The target was oligoendopeptidase F from Staphylococcus.

Target sequence: MGLNNIFKDDEAFEAAFKEVENELGKEEQFKGHIGDSAETLYNALELEDTLGTKLEKYNVYAHLKQDQDTTNDKYTGMESRAHQLIIKFSSAWSFLVPEIYKLMKIKFNHL

Starting binder sequence: SELLAQVDFVEDNFSDEVLDEAKKAAKEIADDEGVSDDELDMAYIAFAYLLDAKIGGDFKKTTNELWDVMMGN

Backbone model:
Amino acid sequence: MGLNNIFKDDEAFEAAFKEVENELGKEEQFKGHIGDSAETLYNALELEDTLGTKLEKYNVYAHLKQDQDTTNDKYTGMESRAHQLIIKFSSAWSFLVPEIYKLMKIKFNHL
Amino acid sequence: SELLAQVDFVEDNFSDEVLDEAKKAAKEIADDEGVSDDELDMAYIAFAYLLDAKIGGDFKKTTNELWDVMMGN
């Protein structure tokens, strides 16, 4: 599998990585609001999916670069940063499913 | 019950791959938070819809269906 199918080069990777870093924090607009409207739910899910998909690509790219050159500290650092950003992303979006099932509890009369 | 009917619907309409991953994700939440059996089923339904939306070609349709499960009449 060619790495160019994921990112053209390391500079493209770094630019895309920075975009996701800048987008973390935007989930705050949805906390406590998942039940406001179908549109609000859709927008939250779309943003989460978009960022998650980008993070998967970063992780794959960094891992394959590391596999190609296990002695280059640059690629070890890229893989470490990708893993750290995935952890931050998971923590930032951890509110989502609990808010969904809280609303389902109200509907199914289990409160 | 309505909850069990929703579980049956999800199991009848989503792929085994989606359902297996949804069960795993719901169990991780249940182990961390100590949820009831009904809350486990609700998390399972939620994860099933979220995962199916990501792999399906009709993201908006699937997310609207989740909205109806959460809030519908």

All structures and binding effects described here were computed, not measured.

## Mutant 1: V35F and W67Y

According to the prediction, V35F and W67Y together made the binder better at holding the target. In a binder loop, V35 had only grazed target Y101, whereas the larger F35 packed against it. On helix 4, Y67 kept the tryptophan's contacts with target G35, S37, A38 and L41 and added a hydrogen bond to the G35 backbone. Either replacement could have outweighed the contacts lost elsewhere, including binder E33's hydrogen bond to target Y101. Both were carried forward in the new incumbent, the best design so far.

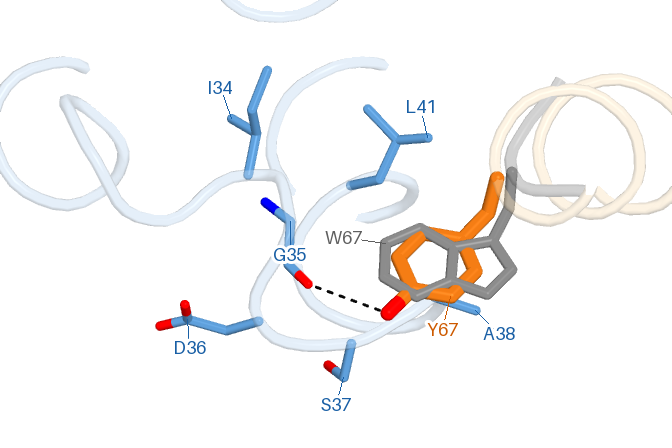
W67Y beside target residues I34 to A38 and L41, with the old side chain gray, the new one orange and the target's residues blue. In every panel, a dashed line is a polar contact in that particular model; the text counts only contacts that most of the models share.

## Mutant 2: L50M and F59Y

Incorporating L50M and F59Y was predicted to reduce affinity. On helix 3, M50 still touched target L45 but exchanged target I100 for V97. On helix 4, Y59 kept the phenylalanine's packing and gained a hydrogen bond to target D49, while binder G72 lost its backbone bond to target K107. The blame could not be divided, and the incumbent stayed.

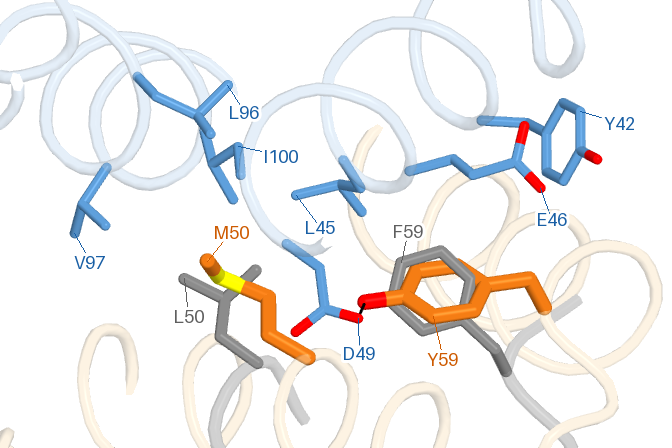
F59Y and L50M among target Y42, L45, E46, D49, V97 and I100.

## Mutant 3: M71I and G72D

The sequence containing M71I and G72D bound the target more loosely in the model. M71, on helix 4, had packed against target G35 and L103, which the shorter, branched isoleucine only brushed. In the following loop, D72 simply kept the glycine's backbone bond to target K107. Lost reach at position 71 was a plausible but untested cause, and both replacements were dropped.

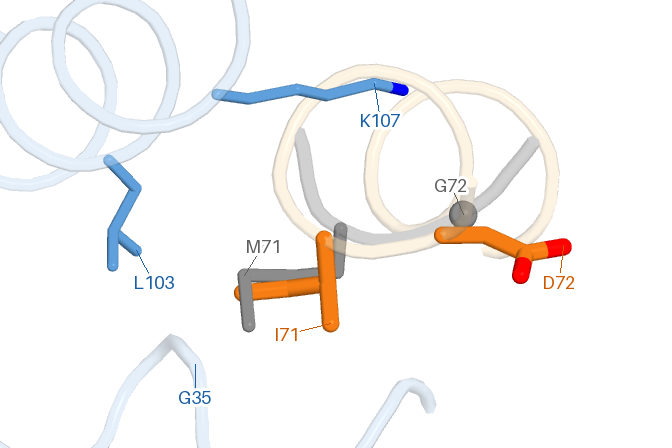
M71I and G72D near target G35, L103 and K107.

## Mutant 4: V69L

Our model suggested that V69L had little effect on recognition of the target. The leucine, on helix 4, kept target F108 and reached M104, but the backbone bonds from binder positions 68 and 69 to target K107 disappeared. Gains and losses may have cancelled, and V69 was retained.

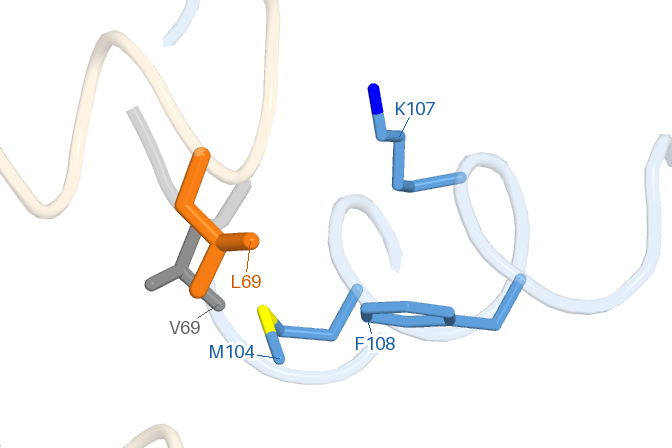
V69L beside target M104, K107 and F108.

## Mutant 5: F35I and L66I

According to the prediction, F35I and L66I made the binder much worse at holding the target. I35 had little contact with target Y101, and I66, on helix 4, kept target L41 but lost I100. Isoleucine branches next to the backbone, which may have suited these sites poorly despite its hydrophobicity. Neither replacement was kept.

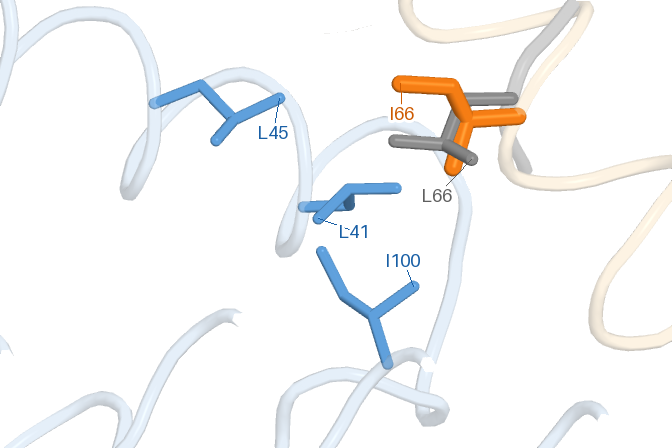
L66I near target L41, L45 and I100.

## Mutant 6: A46S and Y67A

Incorporating A46S and Y67A was expected to reduce affinity sharply. On helix 3, serine made only marginal contact, as alanine had. A67, however, gave up the tyrosine's hydrogen bond and all its packing except against target A38. Removing the ring looked the likelier cause, though it was not tested alone, and the incumbent stood.

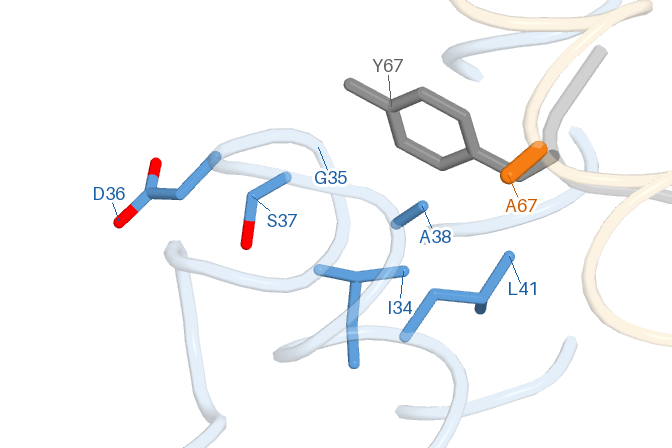
Y67A beside target residues I34 to A38 and L41.

## Mutant 7: F59W and M70V

The sequence containing F59W and M70V was modelled to bind far more loosely. W59, though larger, lost contact with target E46. On helix 4, M70 had spanned a hydrophobic patch of target L41, I100, L103 and M104, but valine reached only L103 and M104. Either change in fit could have mattered, and both were discarded.

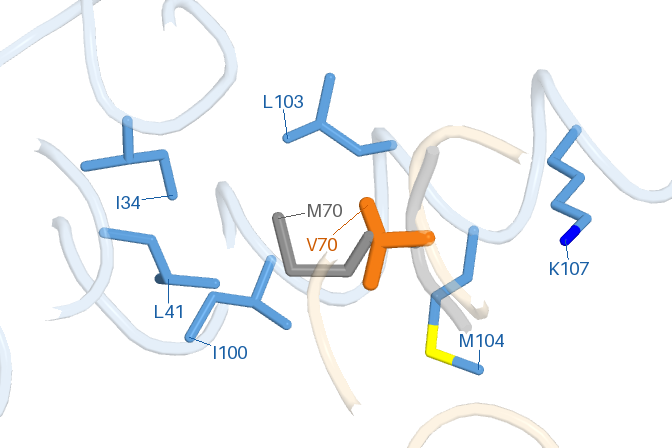
M70V facing target L41, I100, L103 and M104.

## Mutant 8: F59Y

Our model suggested that F59Y alone hindered recognition of the target. The tyrosine hydrogen-bonded to target D49 and still packed against Y42 and L45, but lost E46. A hydroxyl must shed water to enter an interface, and its new bond may not have repaid that cost. This replacement could thus have explained the decline in mutant 2, and F59 stayed.

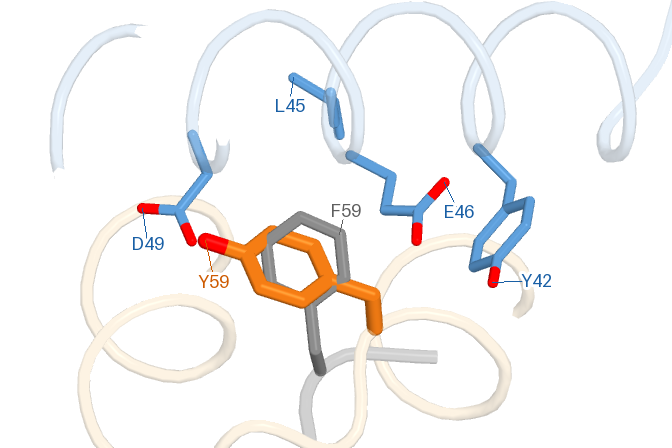
F59Y among target Y42, L45, E46 and D49.

## Mutant 9: I45L

According to the prediction, I45L left the binder no better or worse at holding the target. Both side chains packed from helix 3 against target M104, which apparently accepted either shape. The incumbent kept its isoleucine.

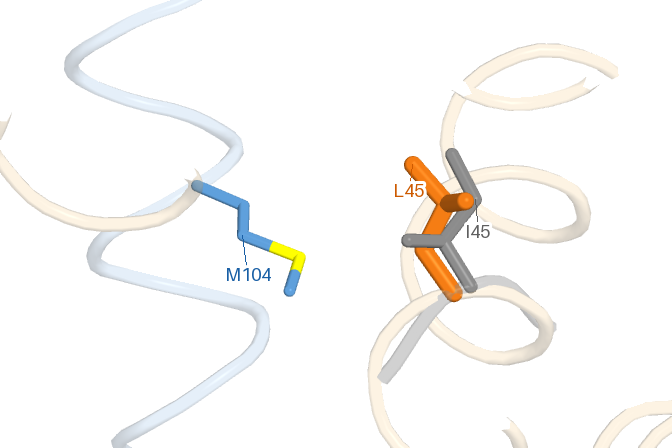
I45L beside target M104.

## Mutant 10: F35L

Incorporating F35L was not expected to alter affinity appreciably. Leucine packed against target Y101 as phenylalanine had, so an aromatic ring seemed unnecessary. What may have mattered was reach, since valine and isoleucine had both fallen short of firm contact. F35 was retained.

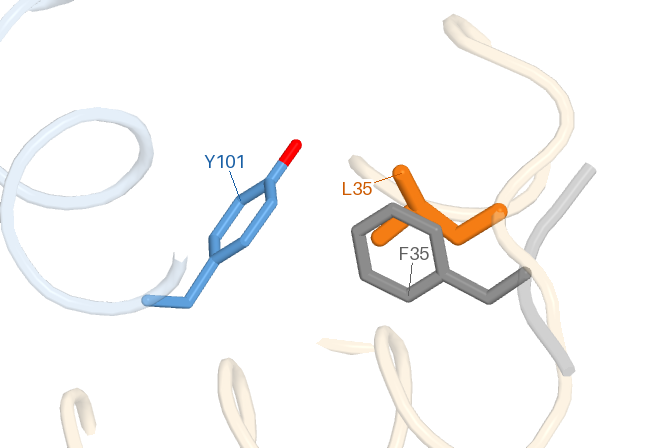
F35L beside target Y101.

## Mutant 11: I45V and K60I

The sequence containing I45V and K60I bound much more loosely in the prediction. V45 still touched target M104, and I60, on helix 4, still touched target Y42, although binder M70 lost its contact with target M104. These modest changes did not explain so large a decline. The incumbent remained.

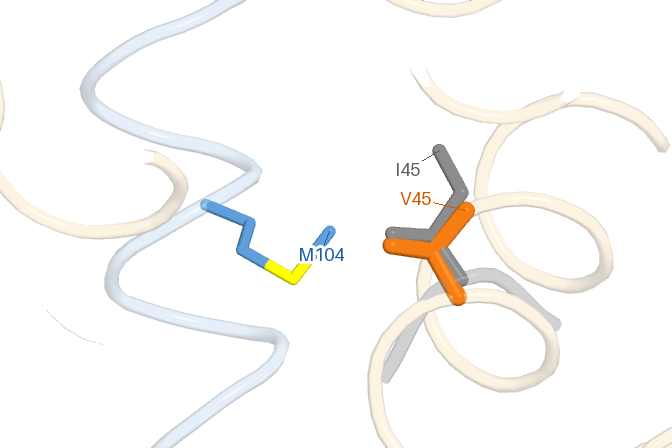
I45V beside target M104.

## Mutant 12: E2V and K60M

Our model suggested that E2V and K60M greatly hindered recognition of the target. On helix 1, V2 kept target F108 and added L111, while M60 kept target Y42, so the contacts offered no explanation. Mutants 11 and 12 had both removed binder K60, hinting that its charge helped near the target's acidic residues, but neither isolated it. Both replacements were dropped.

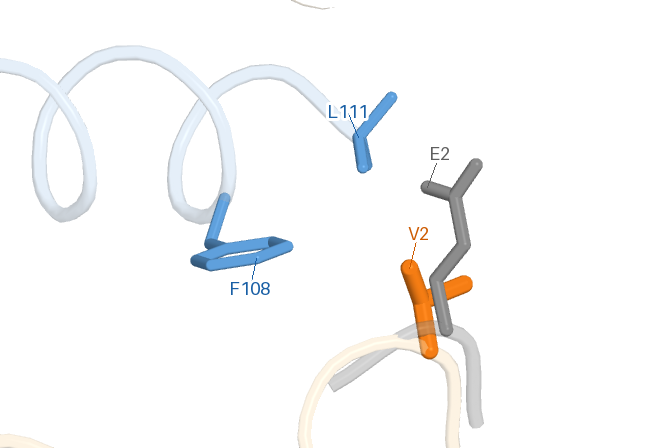
E2V near target F108 and L111.

## Mutant 13: A46G and F47Q

According to the prediction, A46G and F47Q left the binder about as good at holding the target. Glycine removed a methyl group that had contributed little contact. Next to it on helix 3, Q47 traded packing against target V97 for a hydrogen bond to target Y101, perhaps an even exchange. The incumbent was unchanged.

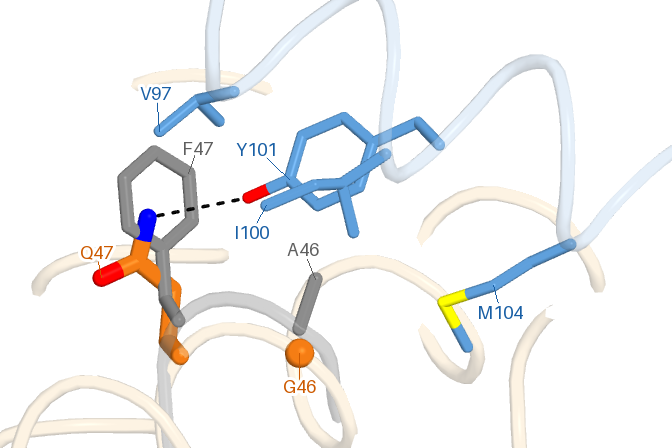
F47Q and A46G near target V97, I100, Y101 and M104.

## Mutant 14: E39M

Incorporating E39M was predicted to leave affinity essentially unaltered. On helix 3, E39 had formed a hydrogen bond to target Y101 and a salt bridge to target K105, whereas methionine simply packed against both. Water competes for such polar contacts, which may be why packing could substitute. E39 stayed.

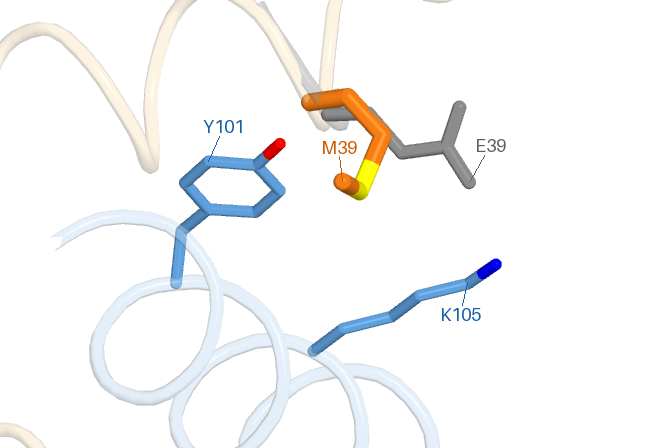
E39M beside target Y101 and K105.

## Mutant 15: A46M

The sequence containing A46M bound the target more tightly in the model. Alanine had scarcely reached target I100 and M104, but methionine packed against target V97, I100 and Y101. Its long, flexible side chain probably filled hydrophobic space that alanine, serine and glycine had left open. Binder E2 also gained a salt bridge to target K107, while binder L50 and L66 lost contact with target I100. This mutant became the incumbent.

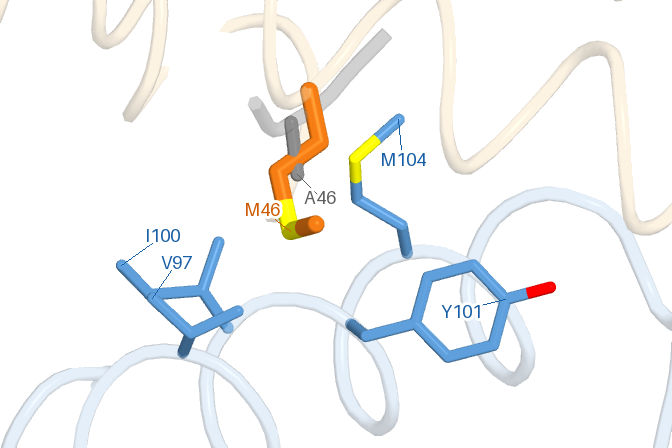
A46M among target V97, I100, Y101 and M104.

## Mutant 16: F59V and M70I

Our model suggested that F59V and M70I together hindered recognition of the target. V59 touched only target Y42, giving up L45, E46 and D49, while I70 lost target L41 and I100. Both shorter side chains covered less surface, and neither was adopted.

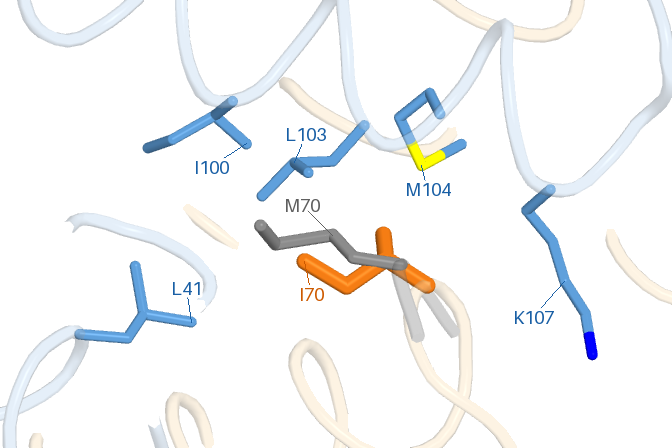
M70I facing target L41, I100, L103, M104 and K107.

## Mutant 17: M70I

According to the prediction, M70I alone made little difference to the binder's hold on the target. Isoleucine again lost target L41 and I100 but kept L103 and M104, which apparently sufficed. This pointed to F59V as the main liability in mutant 16. M70 was retained.

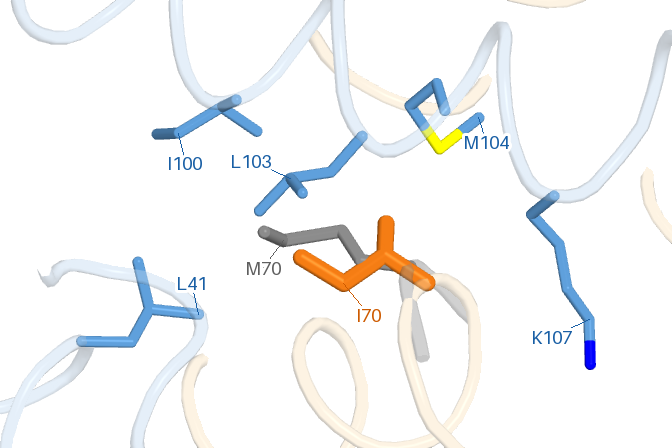
M70I with target L41, I100, L103, M104 and K107.

## Mutant 18: A53I

Incorporating A53I was not predicted to change affinity appreciably. A53, on helix 3, had no stable target contact, and isoleucine only skimmed target L45, while binder L50 and T63 lost their contacts with that residue. The added bulk seemed to find no useful space to fill, and the incumbent stood.

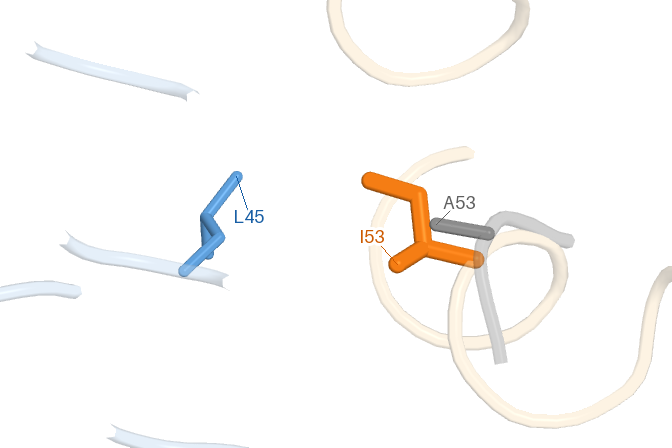
A53I near target L45.

## What the target favored

The best design was mutant 15, carrying V35F, A46M and W67Y. It was predicted to bind far better than the starting binder, with a confidently modelled interface.

Final binder sequence: SELLAQVDFVEDNFSDEVLDEAKKAAKEIADDEGFSDDELDMAYIMFAYLLDAKIGGDFKKTTNELYDVMMGN

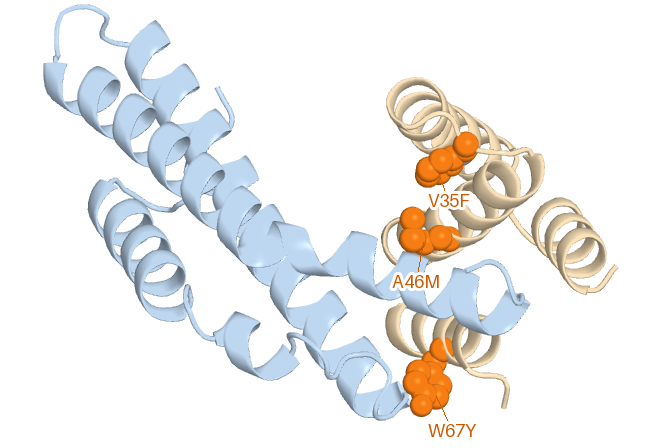
The final complex, with the target pale blue, the binder pale orange and the side chains that differ from the start shown as orange spheres.

The predictions favored a largely hydrophobic interface carried by binder helices 3 and 4. Position 46 did best with methionine, which reached target V97, I100 and Y101. Position 59 preferred phenylalanine against target Y42, L45, E46 and D49, and even an added hydroxyl was unfavorable. Tyrosine at 67 combined broad packing with a bond to the target G35 backbone, and phenylalanine or leucine at loop position 35 covered target Y101, although the individual contributions of V35F and W67Y were never separated. Methionine or isoleucine served at 70 against target L103 and M104, and isoleucine or leucine at 45 against target M104.

The predictions argued against shrinking binder F59 or Y67. With less certainty, because these replacements came in pairs, they also disfavored removing K60 or placing isoleucine at 35, 66 or 71. Extra hydrogen bonds or hydrophobic bulk did not reliably help, and the clearest single gain in predicted binding came from extending a small side chain onto a hydrophobic patch it had barely reached.